# Tuning a nanobody against a Drosophila protein

The surface this nanobody covered on its target, a Drosophila single domain-containing protein, was built mostly from short strands. It combined a hydrophobic patch of valine and isoleucine with glycines, serines and outlying glutamates.

Target sequence: MHLLILFKLIAYFTLGLQAAEWVGIYYNEKYPGKCVISSELILNEGASIKDPTHECRQIVCGSHGSTIFQSCGIISGLPTTCRFGSFINMDLPYPHCCERTIICS

Starting nanobody: QVQLVESGGGLVQAGGSLRLSCAASGSTSSVLYYGWYRQAPGKQRELVAVILSSGSTLYADSVEGRSTISSDNAKNTVYLQLSSLKPEDTAVYYCNALARNRRNYNSNDDYWGQGTQVTVSS

Residues are numbered sequentially along each chain, not by an antibody scheme. Every structure and effect on binding here was computed, so each is a plausible guess and none a measurement.

In the starting model, the binder's CDR2 loop lay over target residues Glu21 to Ile25, while CDR3 ran alongside Glu45 to Ser48. CDR1 and the framework gathered around the target's Ser63.

1. L32N+L98F came out far behind the starting design in the prediction. The binder's Leu32 had only grazed target Val60, Ile68 and Gln70, and its Leu98 lay lightly against target Val60 to Gly62. The candidate could not be placed reliably on the target, and either the added polarity or the added bulk may have been responsible.

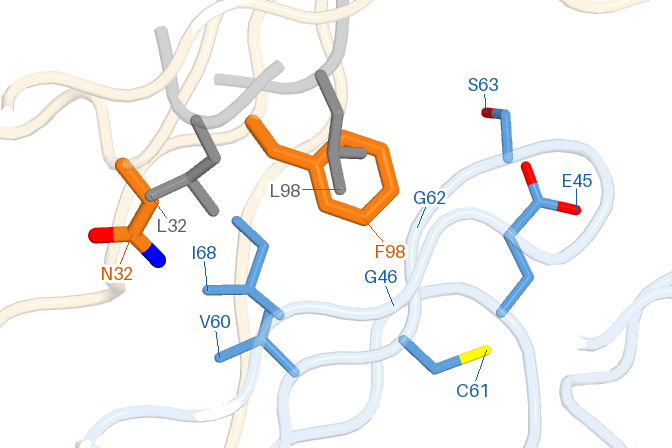
L32N and L98F near target Val60 to Ser63 and Ile68, with old side chains in gray, new ones in orange and target residues in blue. Dashes in these pictures mark polar contacts in a single prediction; some don't hold up in repeat predictions, and the text doesn't count them.

2. With L58G+N106G, predicted affinity fell sharply. The binder's Leu58 had covered target Val23, Gly24 and Ile25, and its Asn106 had shared a backbone hydrogen bond with target Ser48. No dependable complex emerged. Glycine removes side-chain packing and loosens the backbone, so either mutation could have done damage.

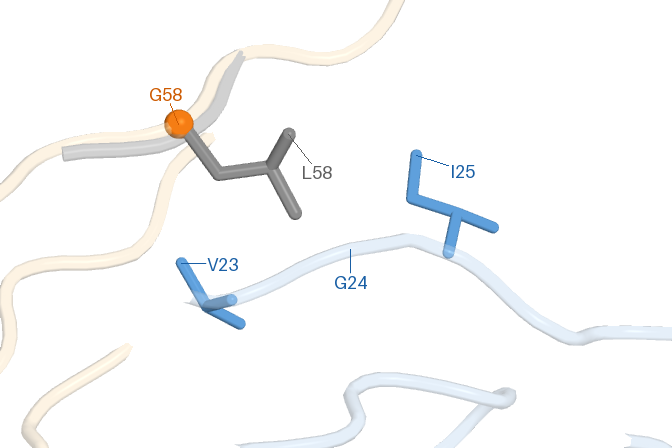
L58G, laid onto the earlier design's pose, beside target Val23, Gly24 and Ile25.

3. N108L was strongly disfavored by the calculation. The binder's Asn108 had hydrogen-bonded to target Gly46 through both backbone and side chain, and also to target Ser48. Leucine is similar in size but has no amide to make those side-chain bonds, which probably explains why the binding mode became uncertain.

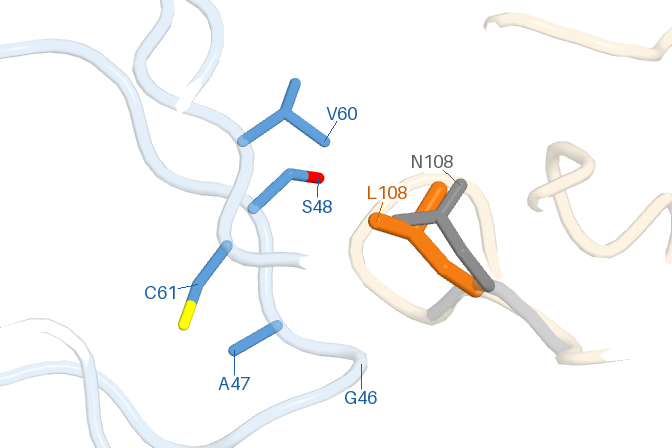
N108L beside target Gly46, Ala47 and Ser48.

4. L32N+L58E was expected to hurt binding badly. Both binder leucines became polar, and the model found no convincing fit. Glutamate would plausibly be a poor partner for target Val23 and Ile25, where Leu58 had rested, since burying a charge is costly. Its effect could not be separated from that of L32N.

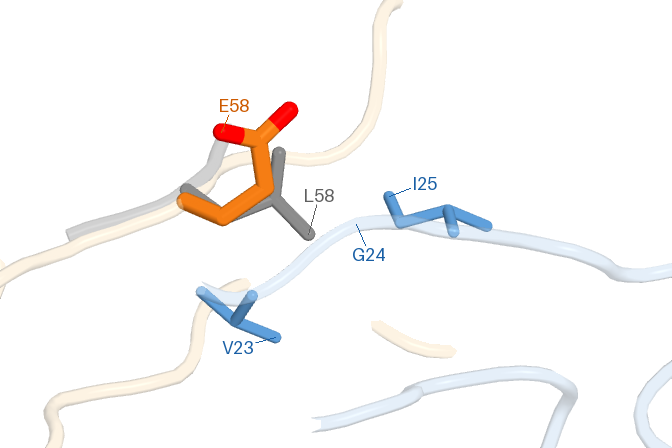
L58E with target Val23, Gly24 and Ile25.

5. S54N+S107G left predicted affinity about level and was not kept. The binder's Ser54 had hydrogen-bonded to target Glu21, and asparagine bonded to that residue's backbone instead. Binder position 107 only brushed target Gly46, before and after. One polar contact seems to have stood in for another.

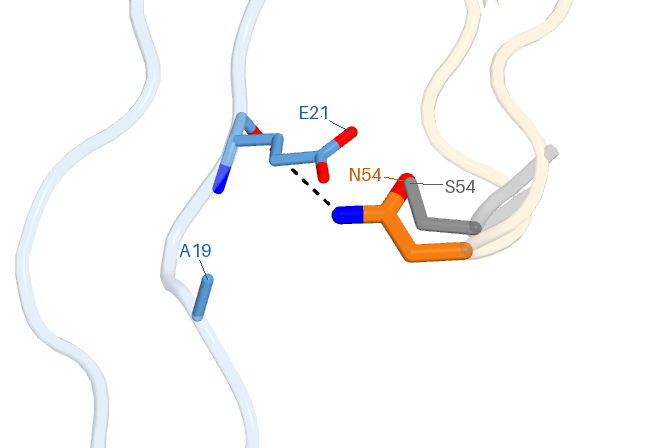
S54N near target Ala19 and Glu21.

6. Predicted affinity fell with L52M+Y105L. The binder's Leu52 had nestled among target Glu21, Trp22, Val23 and Ile68, whereas its Tyr105 scarcely reached target Ser48. The new contacts were too uncertain to read. Flexible methionine may have filled leucine's space less well, though losing the tyrosine could also have altered CDR3.

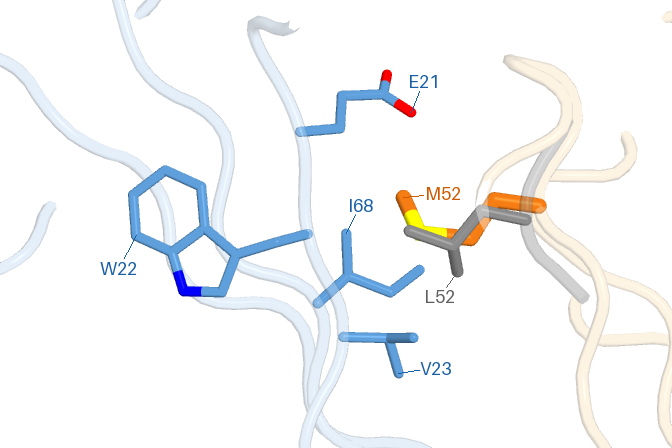
L52M among target Glu21, Trp22, Val23 and Ile68.

7. The calculation heavily disfavored L52M+L58W. This candidate replaced both CDR2 leucines that had covered target Glu21 to Ile25, and it had no trustworthy placement. It fared worse than the previous methionine candidate, hinting that tryptophan was too large for position 58, although neither mutation was tested alone.

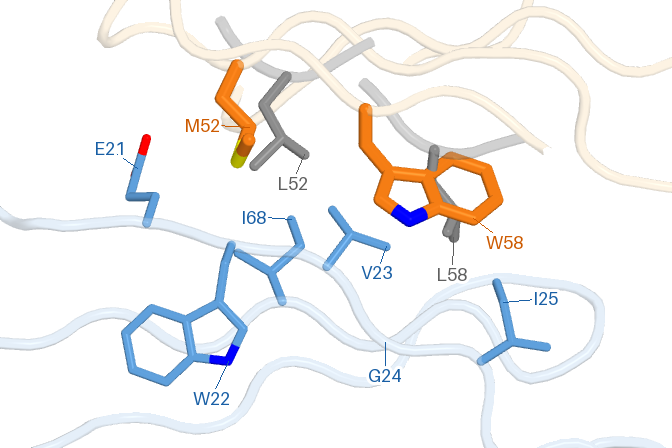
L52M and L58W along target Glu21 to Ile25, with Ile68.

8. L32Q+N108V finished far behind in the prediction. Valine, like leucine, could not supply the side-chain hydrogen bonds that binder Asn108 had made to target Gly46 and Ser48. No clear binding mode remained, consistent with a need for that amide, but glutamine at binder position 32 may have contributed.

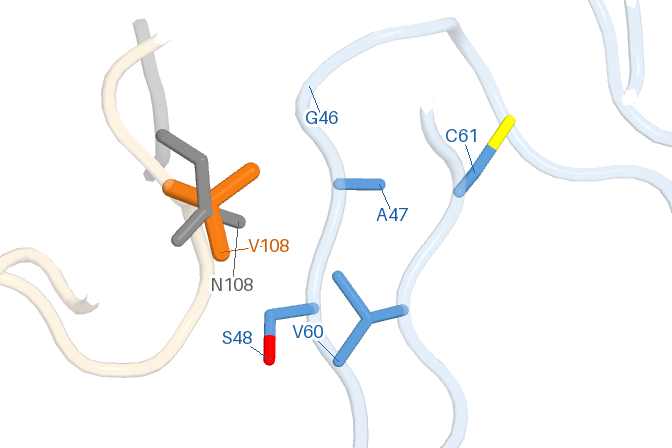
N108V next to target Gly46, Ala47 and Ser48.

9. L98K sent predicted affinity steeply down. The binder's Leu98 had made only glancing contact with target Val60, Cys61 and Gly62, too little to explain so large a loss. The lysine candidate gave no reliable structure of the complex. Perhaps this position was too sheltered from water to tolerate a charge.

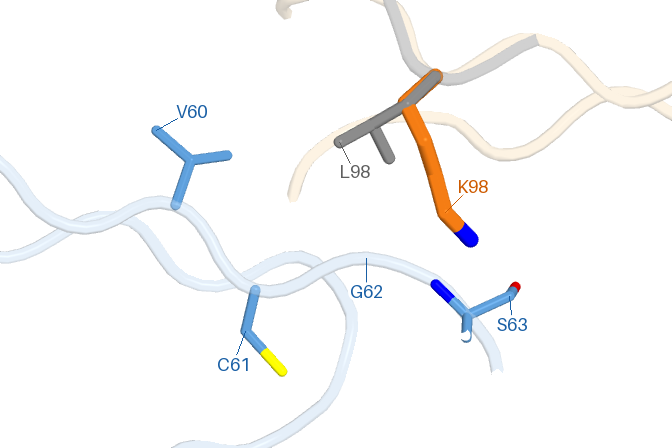
L98K, superimposed on the earlier design's pose, near target Val60 to Ser63.

10. L98P+S107Y was expected to hurt a great deal. The binder's Leu98 and Ser107 had merely skimmed target Val60 to Gly62 and Gly46, respectively, and their replacements could not be located with confidence. Proline may have distorted the base of CDR3, or tyrosine may have crowded the neighboring hydrogen bonds.

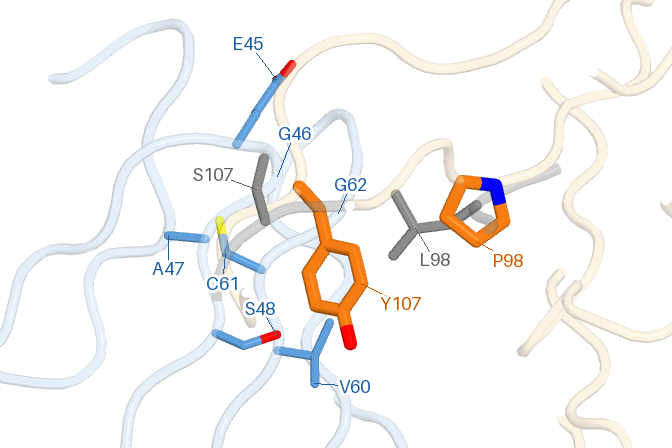
L98P and S107Y, laid onto the earlier design's pose, with target Glu45 to Ser48 and Val60 to Gly62.

11. For R100Y+N106R, predicted affinity dropped far below that of the starting design. The binder's Arg100 had hardly met target Gln70, and its Asn106 had bonded to target Ser48 through backbone atoms that arginine also has. The candidate's position on the target was unresolved, and the old contacts offered no clear reason.

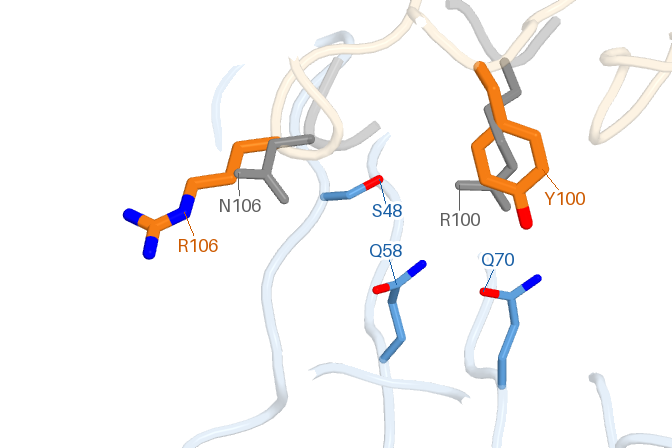
R100Y and N106R with target Ser48, Gln58 and Gln70.

12. N108L+D110Y was strongly disfavored in the prediction. Tyrosine removed the negative charge of binder Asp110 from beside target Glu45, while leucine again removed the amide that had bonded to target Gly46 and Ser48. No credible complex resulted. Since N108L had been just as damaging alone, this said little about position 110.

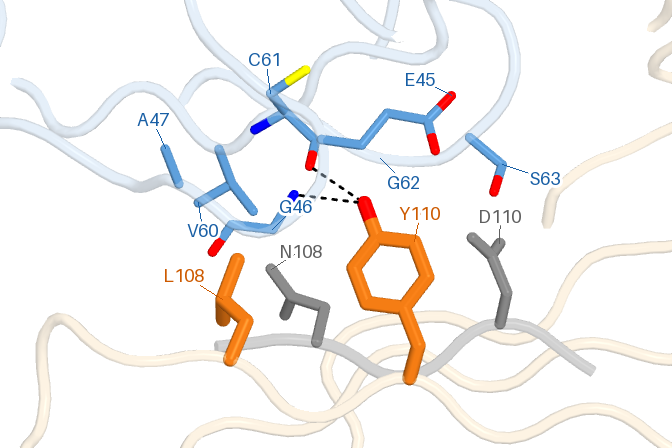
N108L and D110Y near target Glu45 to Ala47 and Val60 to Ser63.

13. D110T raised predicted affinity and became the best design so far. The binder's Asp110 had sat close to the like charge of target Glu45, whereas threonine hydrogen-bonded to that glutamate and rested against it. Binder Leu98 also settled onto target Gly62. Exchanging repulsion for a neutral hydrogen-bond donor was the likely benefit, and later candidates were built on this change.

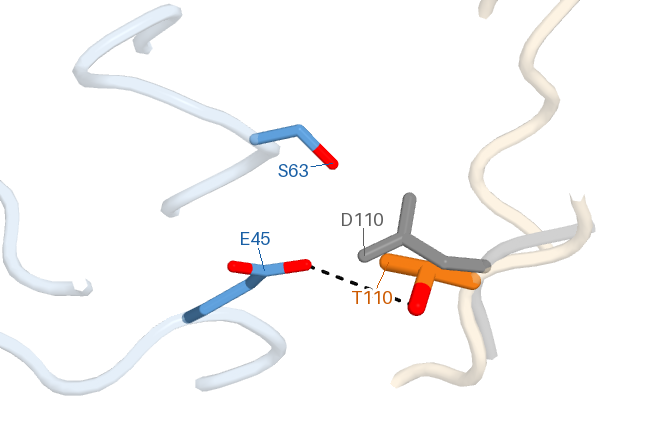
D110T with target Glu45 and Ser63.

14. Y33L+L58I came out ahead of the D110T design in the prediction, and both mutations were carried forward. At binder position 33, leucine kept tyrosine's contact with target Ile68 but gave up those with Gly62 and Ser66, along with a hydrogen bond to the Ser63 backbone. Binder Ile58 covered target Val23 to Ile25, as leucine had. Against target His64, binder Leu47 gained a contact while binder Arg45 lost one. The nanobody may have seated itself better, but neither mutation could be credited alone.

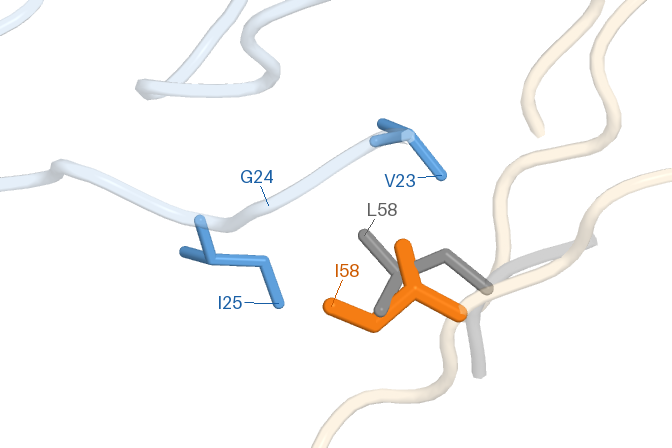
L58I beside target Val23, Gly24 and Ile25.

15. V50G was roughly tied with the best design so far in the calculation and was not adopted. The binder's Val50 had lightly touched target Val23 and Ser66, while glycine made no lasting contact. Binder Leu33 picked up target Val23 as binder Leu47 lost target His64, so the small shifts may have cancelled out.

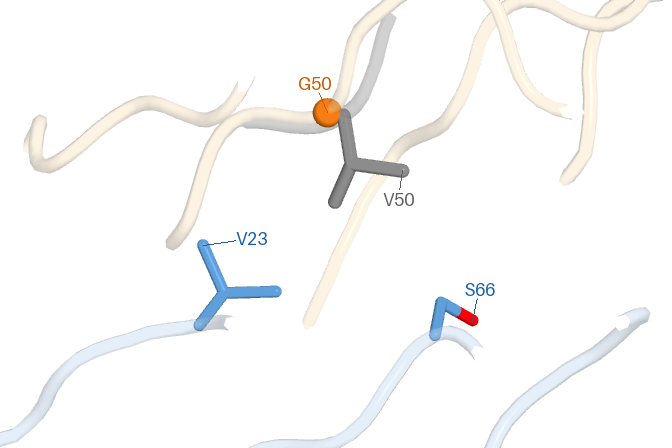
V50G near target Val23 and Ser66.

16. L32V+T110H was expected to hurt relative to the best design so far and was dropped. Binder Val32 pressed more closely on target Ile68, but His110 lay against target Gly62 and Ser63, abandoning threonine's bond to Glu45. The binder also lost its Asn96 hydrogen bond to target Ser63 and its Leu98 contact with target Gly62. These losses probably outweighed the new packing, though each mutation's share was unclear.

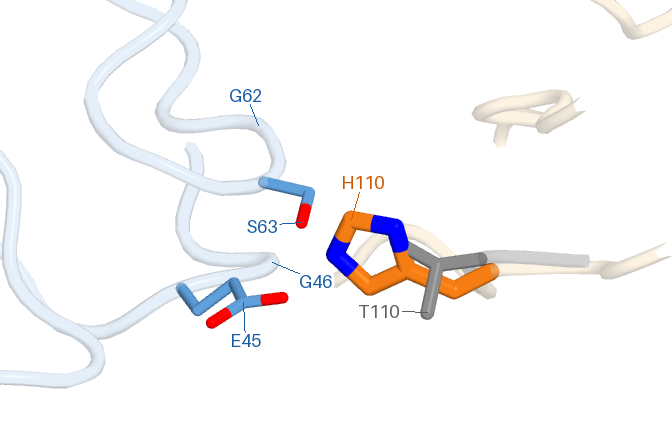
T110H with target Glu45, Gly46, Gly62 and Ser63.

The best design overall was candidate 14, carrying Y33L+L58I+D110T. It came out far ahead of the start in the prediction, with a confidently modelled interface.

Final nanobody: QVQLVESGGGLVQAGGSLRLSCAASGSTSSVLLYGWYRQAPGKQRELVAVILSSGSTIYADSVEGRSTISSDNAKNTVYLQLSSLKPEDTAVYYCNALARNRRNYNSNDTYWGQGTQVTVSS

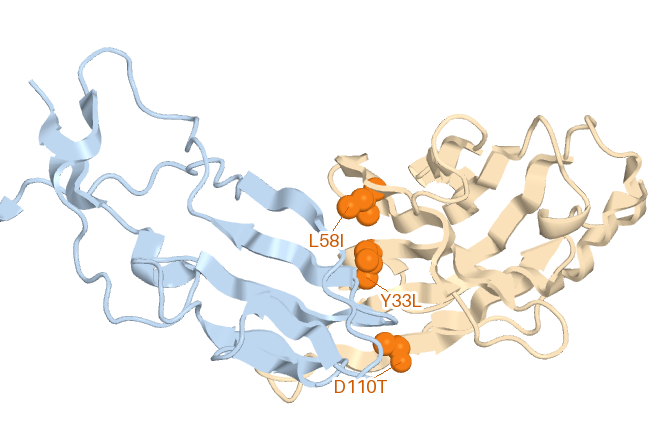
The whole final complex, with the target in pale blue, the binder in pale orange and the Y33L, L58I and D110T side chains as orange spheres.

On this target, the predictions favored medium-sized aliphatic side chains over the hydrophobic patch. The binder's Leu33, Leu47, Leu52 and Ile58 together covered target Val23, Ile25 and Ile68, while its Leu98 met target Gly62. Around them, neutral polar groups were preferred. Binder Asn108 bonded to target Gly46 and Ser48, supported by the backbone of Asn106, and binder Tyr37 and Asn96 held target Ser63, with the binder's Trp112 packed alongside. The target's Glu21 and Glu45 were matched by small hydrogen-bond donors, Ser54 and Thr110.

The clearest things to avoid, according to the predictions, were a negative charge at binder position 110, lysine at 98 and a hydrophobic replacement for Asn108. Paired mutations gave less certain warnings against glycine, glutamate or tryptophan at 58, methionine at 52 and replacing Leu32.